User: A tyrosine stands out midway along the last strand of my target, a carboxypeptidase regulatory-like domain-containing protein from Natronospirillum. How does my 83-residue minibinder meet it?

Target: MKTLMQLASTGLLALALALPAAALDYWSGGVGSEARAEAPTDYNTTFEFFERSGSFLAGVEVRLTDGNGDVLLETTSTGPWLMVNLDEGAYRIEATRESTGEVQRVRFNVASGQQEKYGLRFME

Starting binder: MKKKLRVLITNLGDEDVTVTVTYDGKEKTVTLDKGDDKKDIWFEIEISSSSSLSIDDDKFSIKTSDGKNTKLYVLIYLDDEDD

Modelled complex:
């Protein structure tokens, strides 16, 4: 057996470089009334996170995918709001409260000319 | 335990919009008139006692009709049956 036939194992290292994070433009914030008053108004999709008591939450890990399953954004919210601009189409948000591990998943669409705000209430 | 999955939808925009909310194969469709119309949609659901009370992507979806100047607020939460 020729030792040169063992080169196939080298290809496994290349897979680690193939998965960059998506670079969708987004905004997160809204801690405090001043930040909420100054939040941008030119995003078409807003997610608002709060707990069972009605208190706003930060620290929500978000994975946003399109209808093809491609990841558009992975980030952690820095306030109760996460805002994105999305083209018309079907999408899925997976929102995980980091402190508890509670996960919410919602499929939604973006229609042309719509602004939508989704309030996601975590149970813990 | 029994919970209500509630979806409160407010149309803040200048055009009528139709929203279909689906949970576990059940659909409810509402039309919201322009100018702050609100609809309250709910489903009675049974959940385990685990802390993972969340909405599963295989069960829950929200679809809105096409619109040119629509603006919606969609509030999603679990509520107790004794409310």
């Amino acid at each position: 057996m020729k030792t040169l036939m063992q080169l196939a194992s080298t290809g496994l290292l290349a897979l680690a470089l193939a998965l960059p994070a998506a670079a969708l433009d987004y905004w997160s914030g809204g801690v405090g009334s001043e930040a909420r008053a100054e939040a941008p108004t030119d995003y078409n999709t807003t997610f608002e996170f709060f707990e069972r008591s009605g208190s706003f939450l930060a620290g929500v890990e978000v994975r946003l995918t399109d209808g093809n399953g491609d990841v558009l954004l992975e980030t952690t919210s820095t306030g109760p709001w996460l805002m994105v601009n999305l083209d018309e189409g079907a999408y899925r948000i997976e929102a995980t409260r980091e402190s508890t591990g509670e996960v919410q998943r919602v499929r939604f669409n973006v229609a042309s000319g719509q602004q939508e705000k989704y309030g996601l209430r975590f149970m813990e | 335990m029994k919970k209500k999955l509630r979806v409160l939808i407010t149309n803040l925009g200048d055009e009528d919009v139709t929203v279909t909310v689906t949970y576990d194969g059940k659909e409810k469709t509402v039309t919201l008139d322009k100018g702050d119309d609100k609809k309250d949609i709910w489903f009675e659901i049974e959940i385990s006692s685990s802390s993972s009370l969340s909405i599963d992507d295989d069960k829950f979806s929200i679809k809105t009709s096409d619109g040119k100047n629509t603006k919606l607020y969609v509030l999603i939460y679990l509520d107790d049956e004794d409310d």

Reply: That is the target's Tyr118. The binder's strand around residues 72 to 76 runs alongside it, pairing backbones with target Gln115 to Arg121, while a second binder strand pairs with target Arg107. All structures and outcomes here are model predictions, untested by experiment. Each round mutates the binder and compares it with the parent sequence, the best design so far.

User: Would I regret ordering asparagine 69 to lysine with lysine 71 to asparagine?

Reply: Not really; predicted binding is about unchanged. Binder residue 69 only grazes target Gly113 either way, and the shorter Asn71 gives up most of the contact with target Gln115. The parent stays.

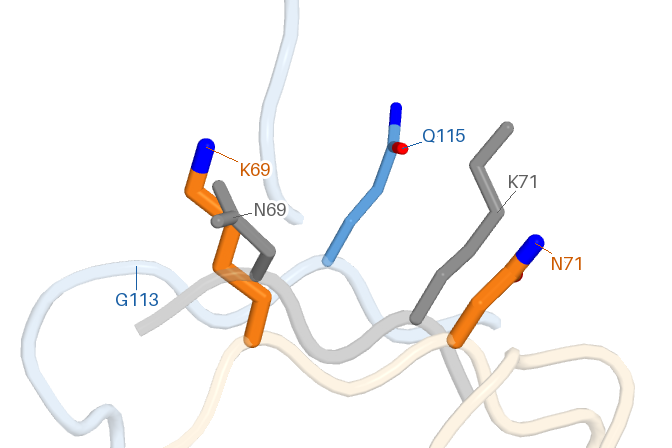
Asparagine 69 to lysine and lysine 71 to asparagine near target Gly113 and Gln115, with old side chains gray, new ones orange and target residues blue. Each close-up shows one of several predicted models, with close polar atoms joined by dashes; the description keeps to bonds found in a majority of the models.

User: Does lysine 3 to phenylalanine sacrifice binding strength?

Reply: No, predicted strength improves greatly. Lys3, in the binder's first strand, hardly reaches target Met123, whereas Phe3 rests against it. An aromatic ring plausibly suits that greasy side chain better than a charged amine does. Binder Ile55 also gains backbone pairing with target Val103, and binder Ile62 meets target Val106. This becomes the parent sequence.

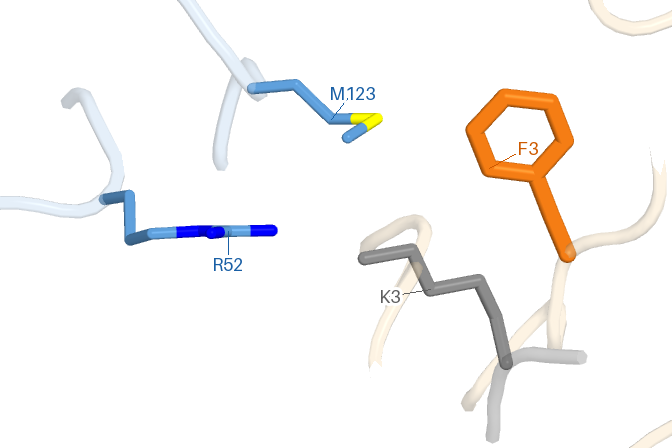
Lysine 3 to phenylalanine, with target Arg52 and Met123.

User: Could leucine 53 to glutamate with aspartate 57 to asparagine cost the binder some grip?

Reply: Yes, the predicted grip loosens sharply. In the binder's loop, Glu53 gains a salt bridge to target Arg105 but loses leucine's contacts with target Glu102, Val103 and Met123. Neutral Asn57 loses the salt bridge to target Arg92. Either loss could be responsible, and neither mutation is kept.

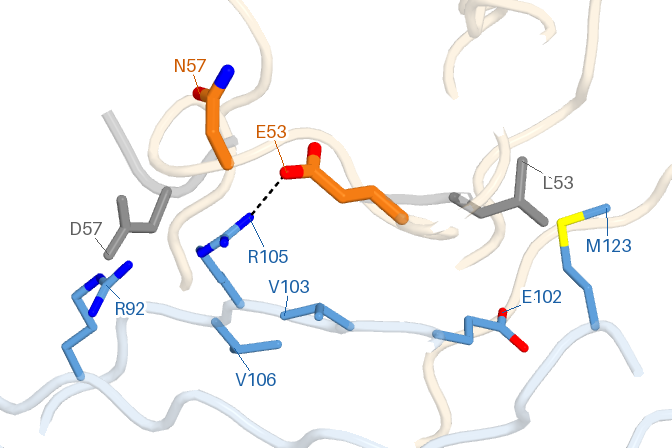
Leucine 53 to glutamate and aspartate 57 to asparagine, with target Arg92, Val103, Arg105 and Met123 among the residues drawn.

User: Say whether lysine 59 to glutamate with tyrosine 77 to phenylalanine raises binding.

Reply: It doesn't; it lowers predicted binding. Binder residue 59 has no lasting target contact in either form, and Phe77 lies against target Arg121 as tyrosine does. Binder Ile55 loses its pairing with target Val103, but the mutated residues' own contacts don't explain the drop. The parent stays.

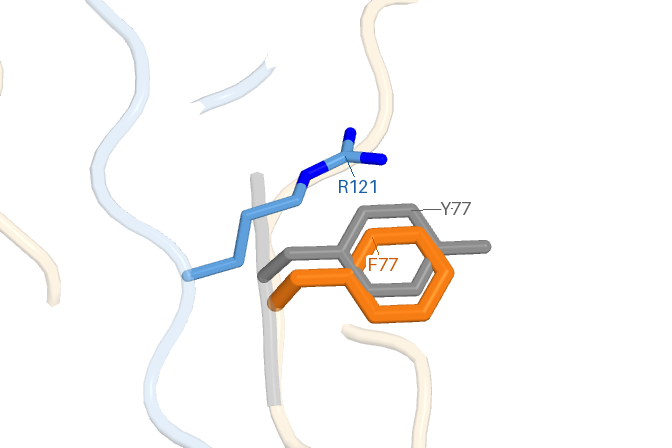
Tyrosine 77 to phenylalanine beside target Arg121.

User: Is the binder improved by threonine 64 to isoleucine with valine 74 to isoleucine?

Reply: It appears so; predicted binding is stronger. Binder Ile64 trades threonine's side-chain hydrogen bond to target Asn109 for packing against target Glu116, keeping the backbone bond. Ile74, like valine, lies against target Tyr118 and pairs with Lys117 and Gly119. Binder Asn69 also gains backbone pairing with target Ser112. Added nonpolar surface may help, though the credit can't be divided. Both mutations enter the parent sequence.

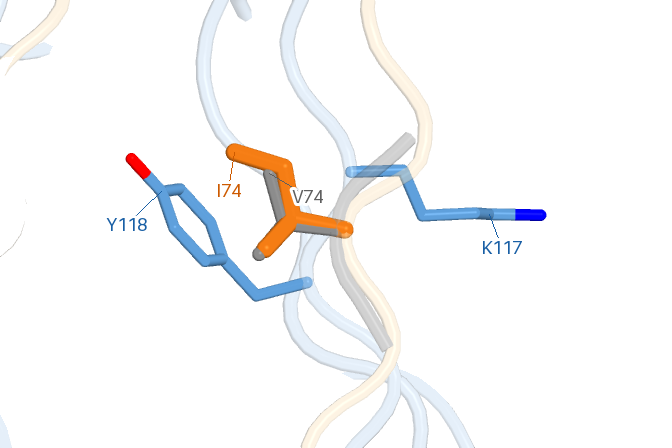
Valine 74 to isoleucine, with target Lys117 and Tyr118.

User: What consequence does serine 52 to threonine have for binding?

Reply: Essentially none is predicted. The binder's loop residue Ser52 hydrogen-bonds to the backbone of target Gly101, while threonine simply leans on it, so that bond seems dispensable. Serine stays.

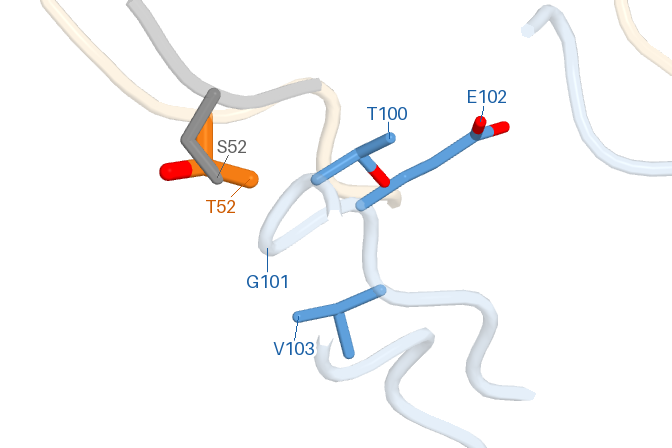
Serine 52 to threonine beside target Thr100 through Val103.

User: Is isoleucine 76 to glutamate something I'd regret ordering?

Reply: Probably; predicted binding gets far worse. Binder Ile76 nestles against target Val106 and Leu120 while its backbone pairs with Gly119 and Arg121. With glutamate, no reliable bound arrangement emerges, so its contacts can't be described. Burying a charge against that hydrophobic patch is the likely problem. Isoleucine stays.

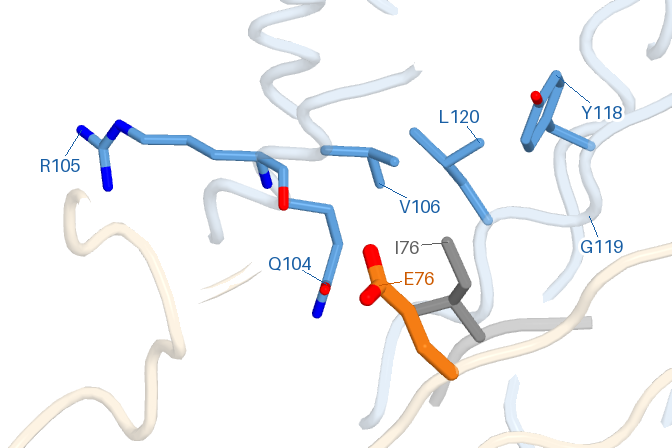
Isoleucine 76 to glutamate, with target residues including Val106, Tyr118 and Leu120.

User: Does threonine 70 to serine with lysine 71 to asparagine sacrifice strength?

Reply: No, predicted strength is about preserved. Binder Ser70 retains threonine's backbone pairing with target Gln115 and its hydrogen bond to target Glu116. Asn71 again draws away from Gln115 at little apparent cost. The parent is unchanged.

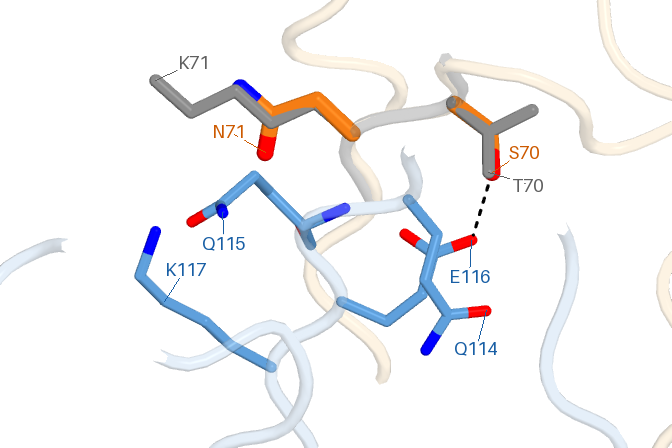
Threonine 70 to serine and lysine 71 to asparagine, with target Gln114 through Lys117.

User: Could isoleucine 74 to leucine with isoleucine 76 to leucine cost some grip?

Reply: Yes, the predicted grip loosens. Both binder leucines keep the backbone pairing and the same partners, target Tyr118 for one and Val106 and Leu120 for the other. Elsewhere, binder Asn69 loses its pairing with target Ser112, and binder Asp66 approaches the like-charged target Glu88. Isoleucine branches next to the backbone and favors strands more than leucine does, which may matter at one or both positions. The isoleucines stay.

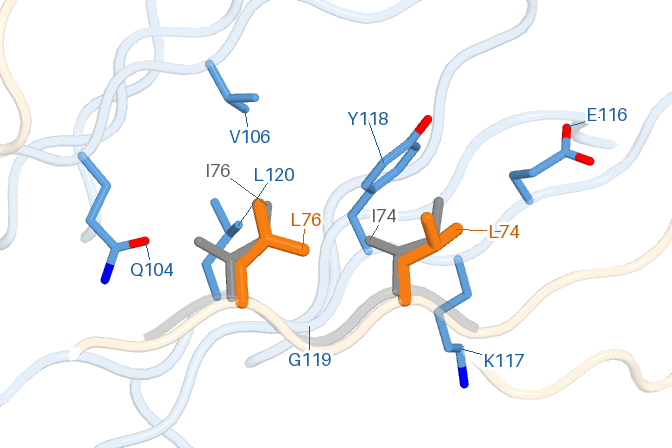
Isoleucine 74 to leucine and isoleucine 76 to leucine, with target residues including Val106, Tyr118 and Leu120.

User: Say whether leucine 72 to asparagine raises binding.

Reply: It doesn't; predicted binding is flat. Binder Asn72 adds a side-chain hydrogen bond to target Glu116 and still pairs with Lys117. The binder's loops lose bonds to target Gly101 and Ser112, perhaps offsetting that. The parent stays.

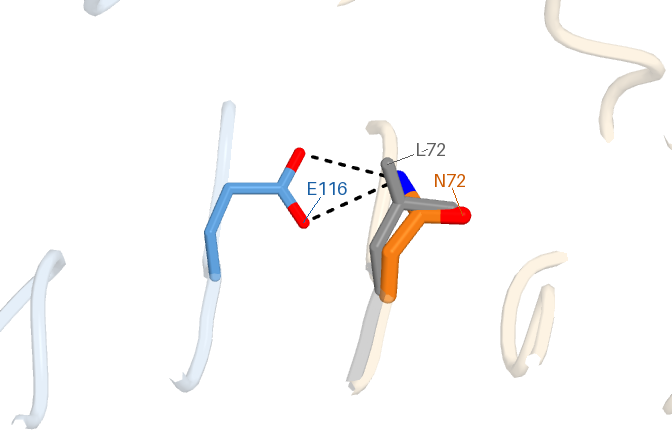
Leucine 72 to asparagine beside target Glu116.

User: Is the binder improved by asparagine 69 to lysine with leucine 72 to asparagine?

Reply: It appears not; the prediction hardly changes. Binder Asn72 again bonds to target Glu116, while Lys69 gives up the pairing with target Ser112 and only brushes Gly113. The pair is not adopted.

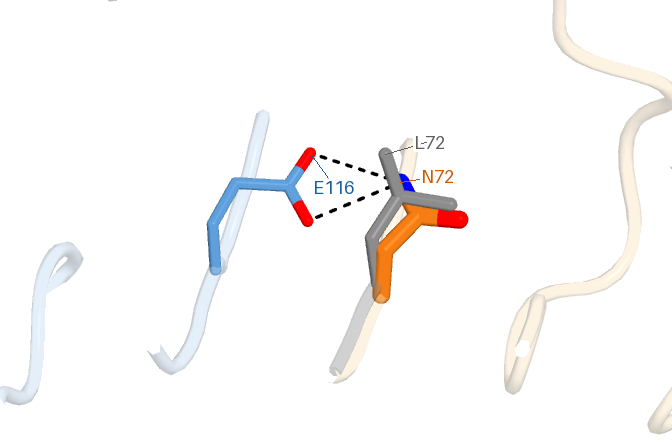
Leucine 72 to asparagine, shown with target Glu116.

User: What does aspartate 58 to glutamate with isoleucine 74 to histidine do to binding?

Reply: Very little, by prediction. The binder's acid at 58 moves its salt bridge from target Arg92 to Arg107. His74 keeps the strand pairing and the contact with target Tyr118, and adds a hydrogen bond to Glu116. Position 74 therefore seems not to require a branched hydrophobic residue. The parent stays.

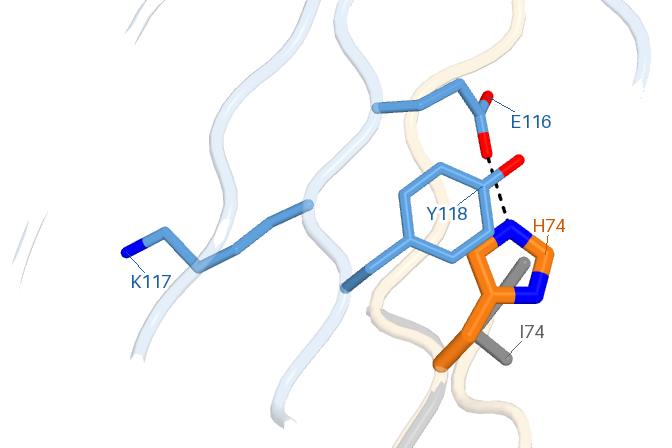
Isoleucine 74 to histidine, with target Glu116, Lys117 and Tyr118.

User: Would I regret ordering threonine 70 to serine with leucine 72 to asparagine?

Reply: No, the pair improves predicted binding. Binder Ser70 keeps threonine's bonds to target Gln115 and Glu116, and Asn72 adds its amide as another donor to that glutamate. Asn72 alone is neutral, as is Ser70 alongside Asn71, so the gain may depend on the combination, though the contacts don't show why. This becomes the parent sequence.

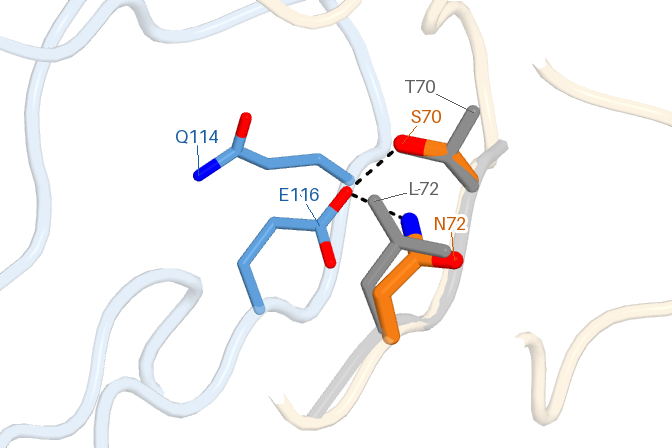
Threonine 70 to serine and leucine 72 to asparagine, with target Gln114 and Glu116.

User: Does lysine 68 to leucine with lysine 71 to valine sacrifice strength?

Reply: Yes, a great deal of predicted strength is lost, and the binder shifts position. In the parent, binder Lys68 skims target Ala111 and Ser112, and Lys71 lies against target Gln115. Their replacements end up loosely near target Arg121. Asparagine is tolerated at 71, so the new greasy surface or the loss of Lys68 may favor a different placement. Both lysines stay.

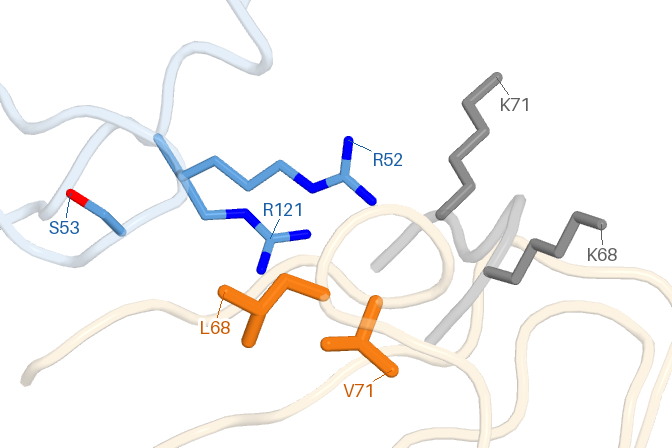
Lysine 68 to leucine and lysine 71 to valine, with the old binder laid onto the new pose near target Arg52, Ser53 and Arg121.

User: Could isoleucine 76 to valine cost the binder some grip?

Reply: No, the predicted grip stays about as before. Binder Val76 no longer reaches target Val106 but keeps Leu120 and the backbone pairing. A smaller nonpolar, branched side chain seems sufficient here. The parent retains isoleucine.

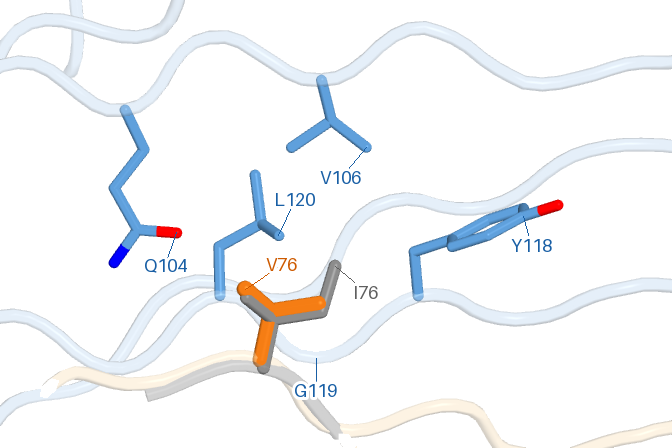
Isoleucine 76 to valine, with target residues including Val106, Gly119 and Leu120.

User: Say whether asparagine 69 to serine with leucine 75 to asparagine raises binding.

Reply: It doesn't; it lowers predicted binding. Binder Leu75 covers target Phe50 and Gly119, which the polar Asn75 scarcely reaches, and Ser69 loses the pairing with target Ser112. Lysine at 69 loses that pairing without evident harm, so position 75 is the likelier cause, though it isn't isolated. The parent stays.

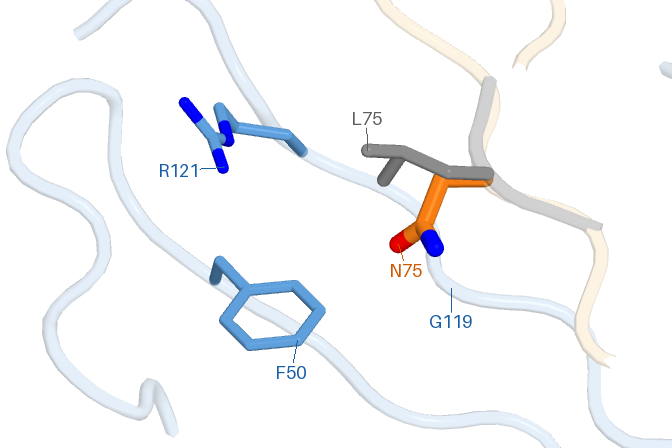
Leucine 75 to asparagine, with target Phe50, Gly119 and Arg121.

User: Is the binder improved by serine 61 to methionine with asparagine 72 to lysine?

Reply: It appears not; predicted binding worsens. Binder Met61 lies against target Arg107 as serine does. Lys72 replaces asparagine's side-chain hydrogen bond to target Glu116 with a salt bridge, while binder Ile64 loses contact with that glutamate. The longer lysine may disturb the local fit, but methionine could also be responsible. Neither is kept.

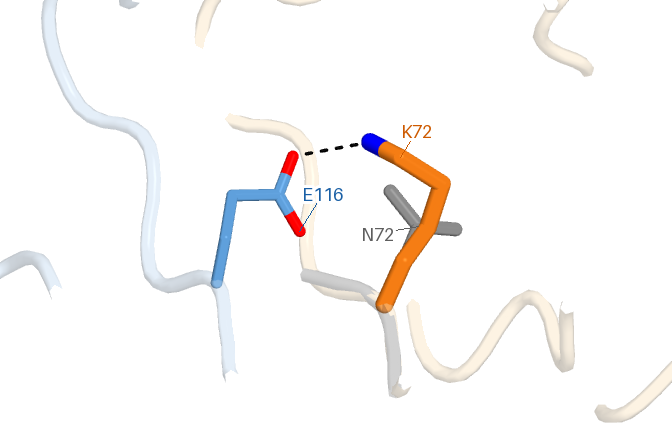
Asparagine 72 to lysine beside target Glu116.

User: Which design comes out best, and what does this target want?

Reply: The best carries lysine 3 to phenylalanine, threonine 64 to isoleucine, threonine 70 to serine, leucine 72 to asparagine and valine 74 to isoleucine. It is predicted to bind far better than the start, with a confidently modelled interface.

Final binder: MKFKLRVLITNLGDEDVTVTVTYDGKEKTVTLDKGDDKKDIWFEIEISSSSSLSIDDDKFSIKISDGKNSKNYILIYLDDEDD

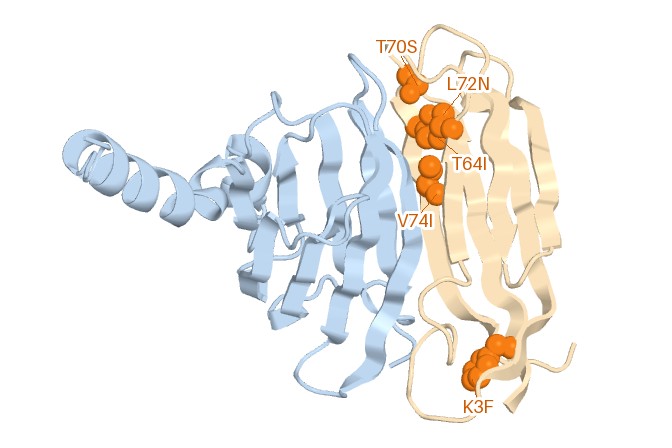
The final complex, with the target pale blue, the binder pale orange and side chains that differ from the start as orange spheres.

The predictions favor a binder that pairs backbones along target Gln115 to Arg121 and at Arg107, then covers the nearby nonpolar surface. That means an aromatic residue at binder position 3 against target Met123, isoleucine or valine at 76 against target Leu120, and probably leucine at 75 over target Phe50. Position 74, against target Tyr118, accepts valine, isoleucine or histidine.

Around target Glu116, they favor binder Ile64 for packing, with the small neutral donors Ser70 and Asn72 together. Acids at binder positions 57, 58 and 80 meet target Arg92, Arg107 and Arg52 in the final model.

They argue most directly against glutamate at binder position 76. Paired mutations also caution against leucines at both 74 and 76, greasy residues at both 68 and 71, and replacing Leu53 and Asp57 together. A new salt bridge is no guarantee of better predicted binding when packing is lost along with it.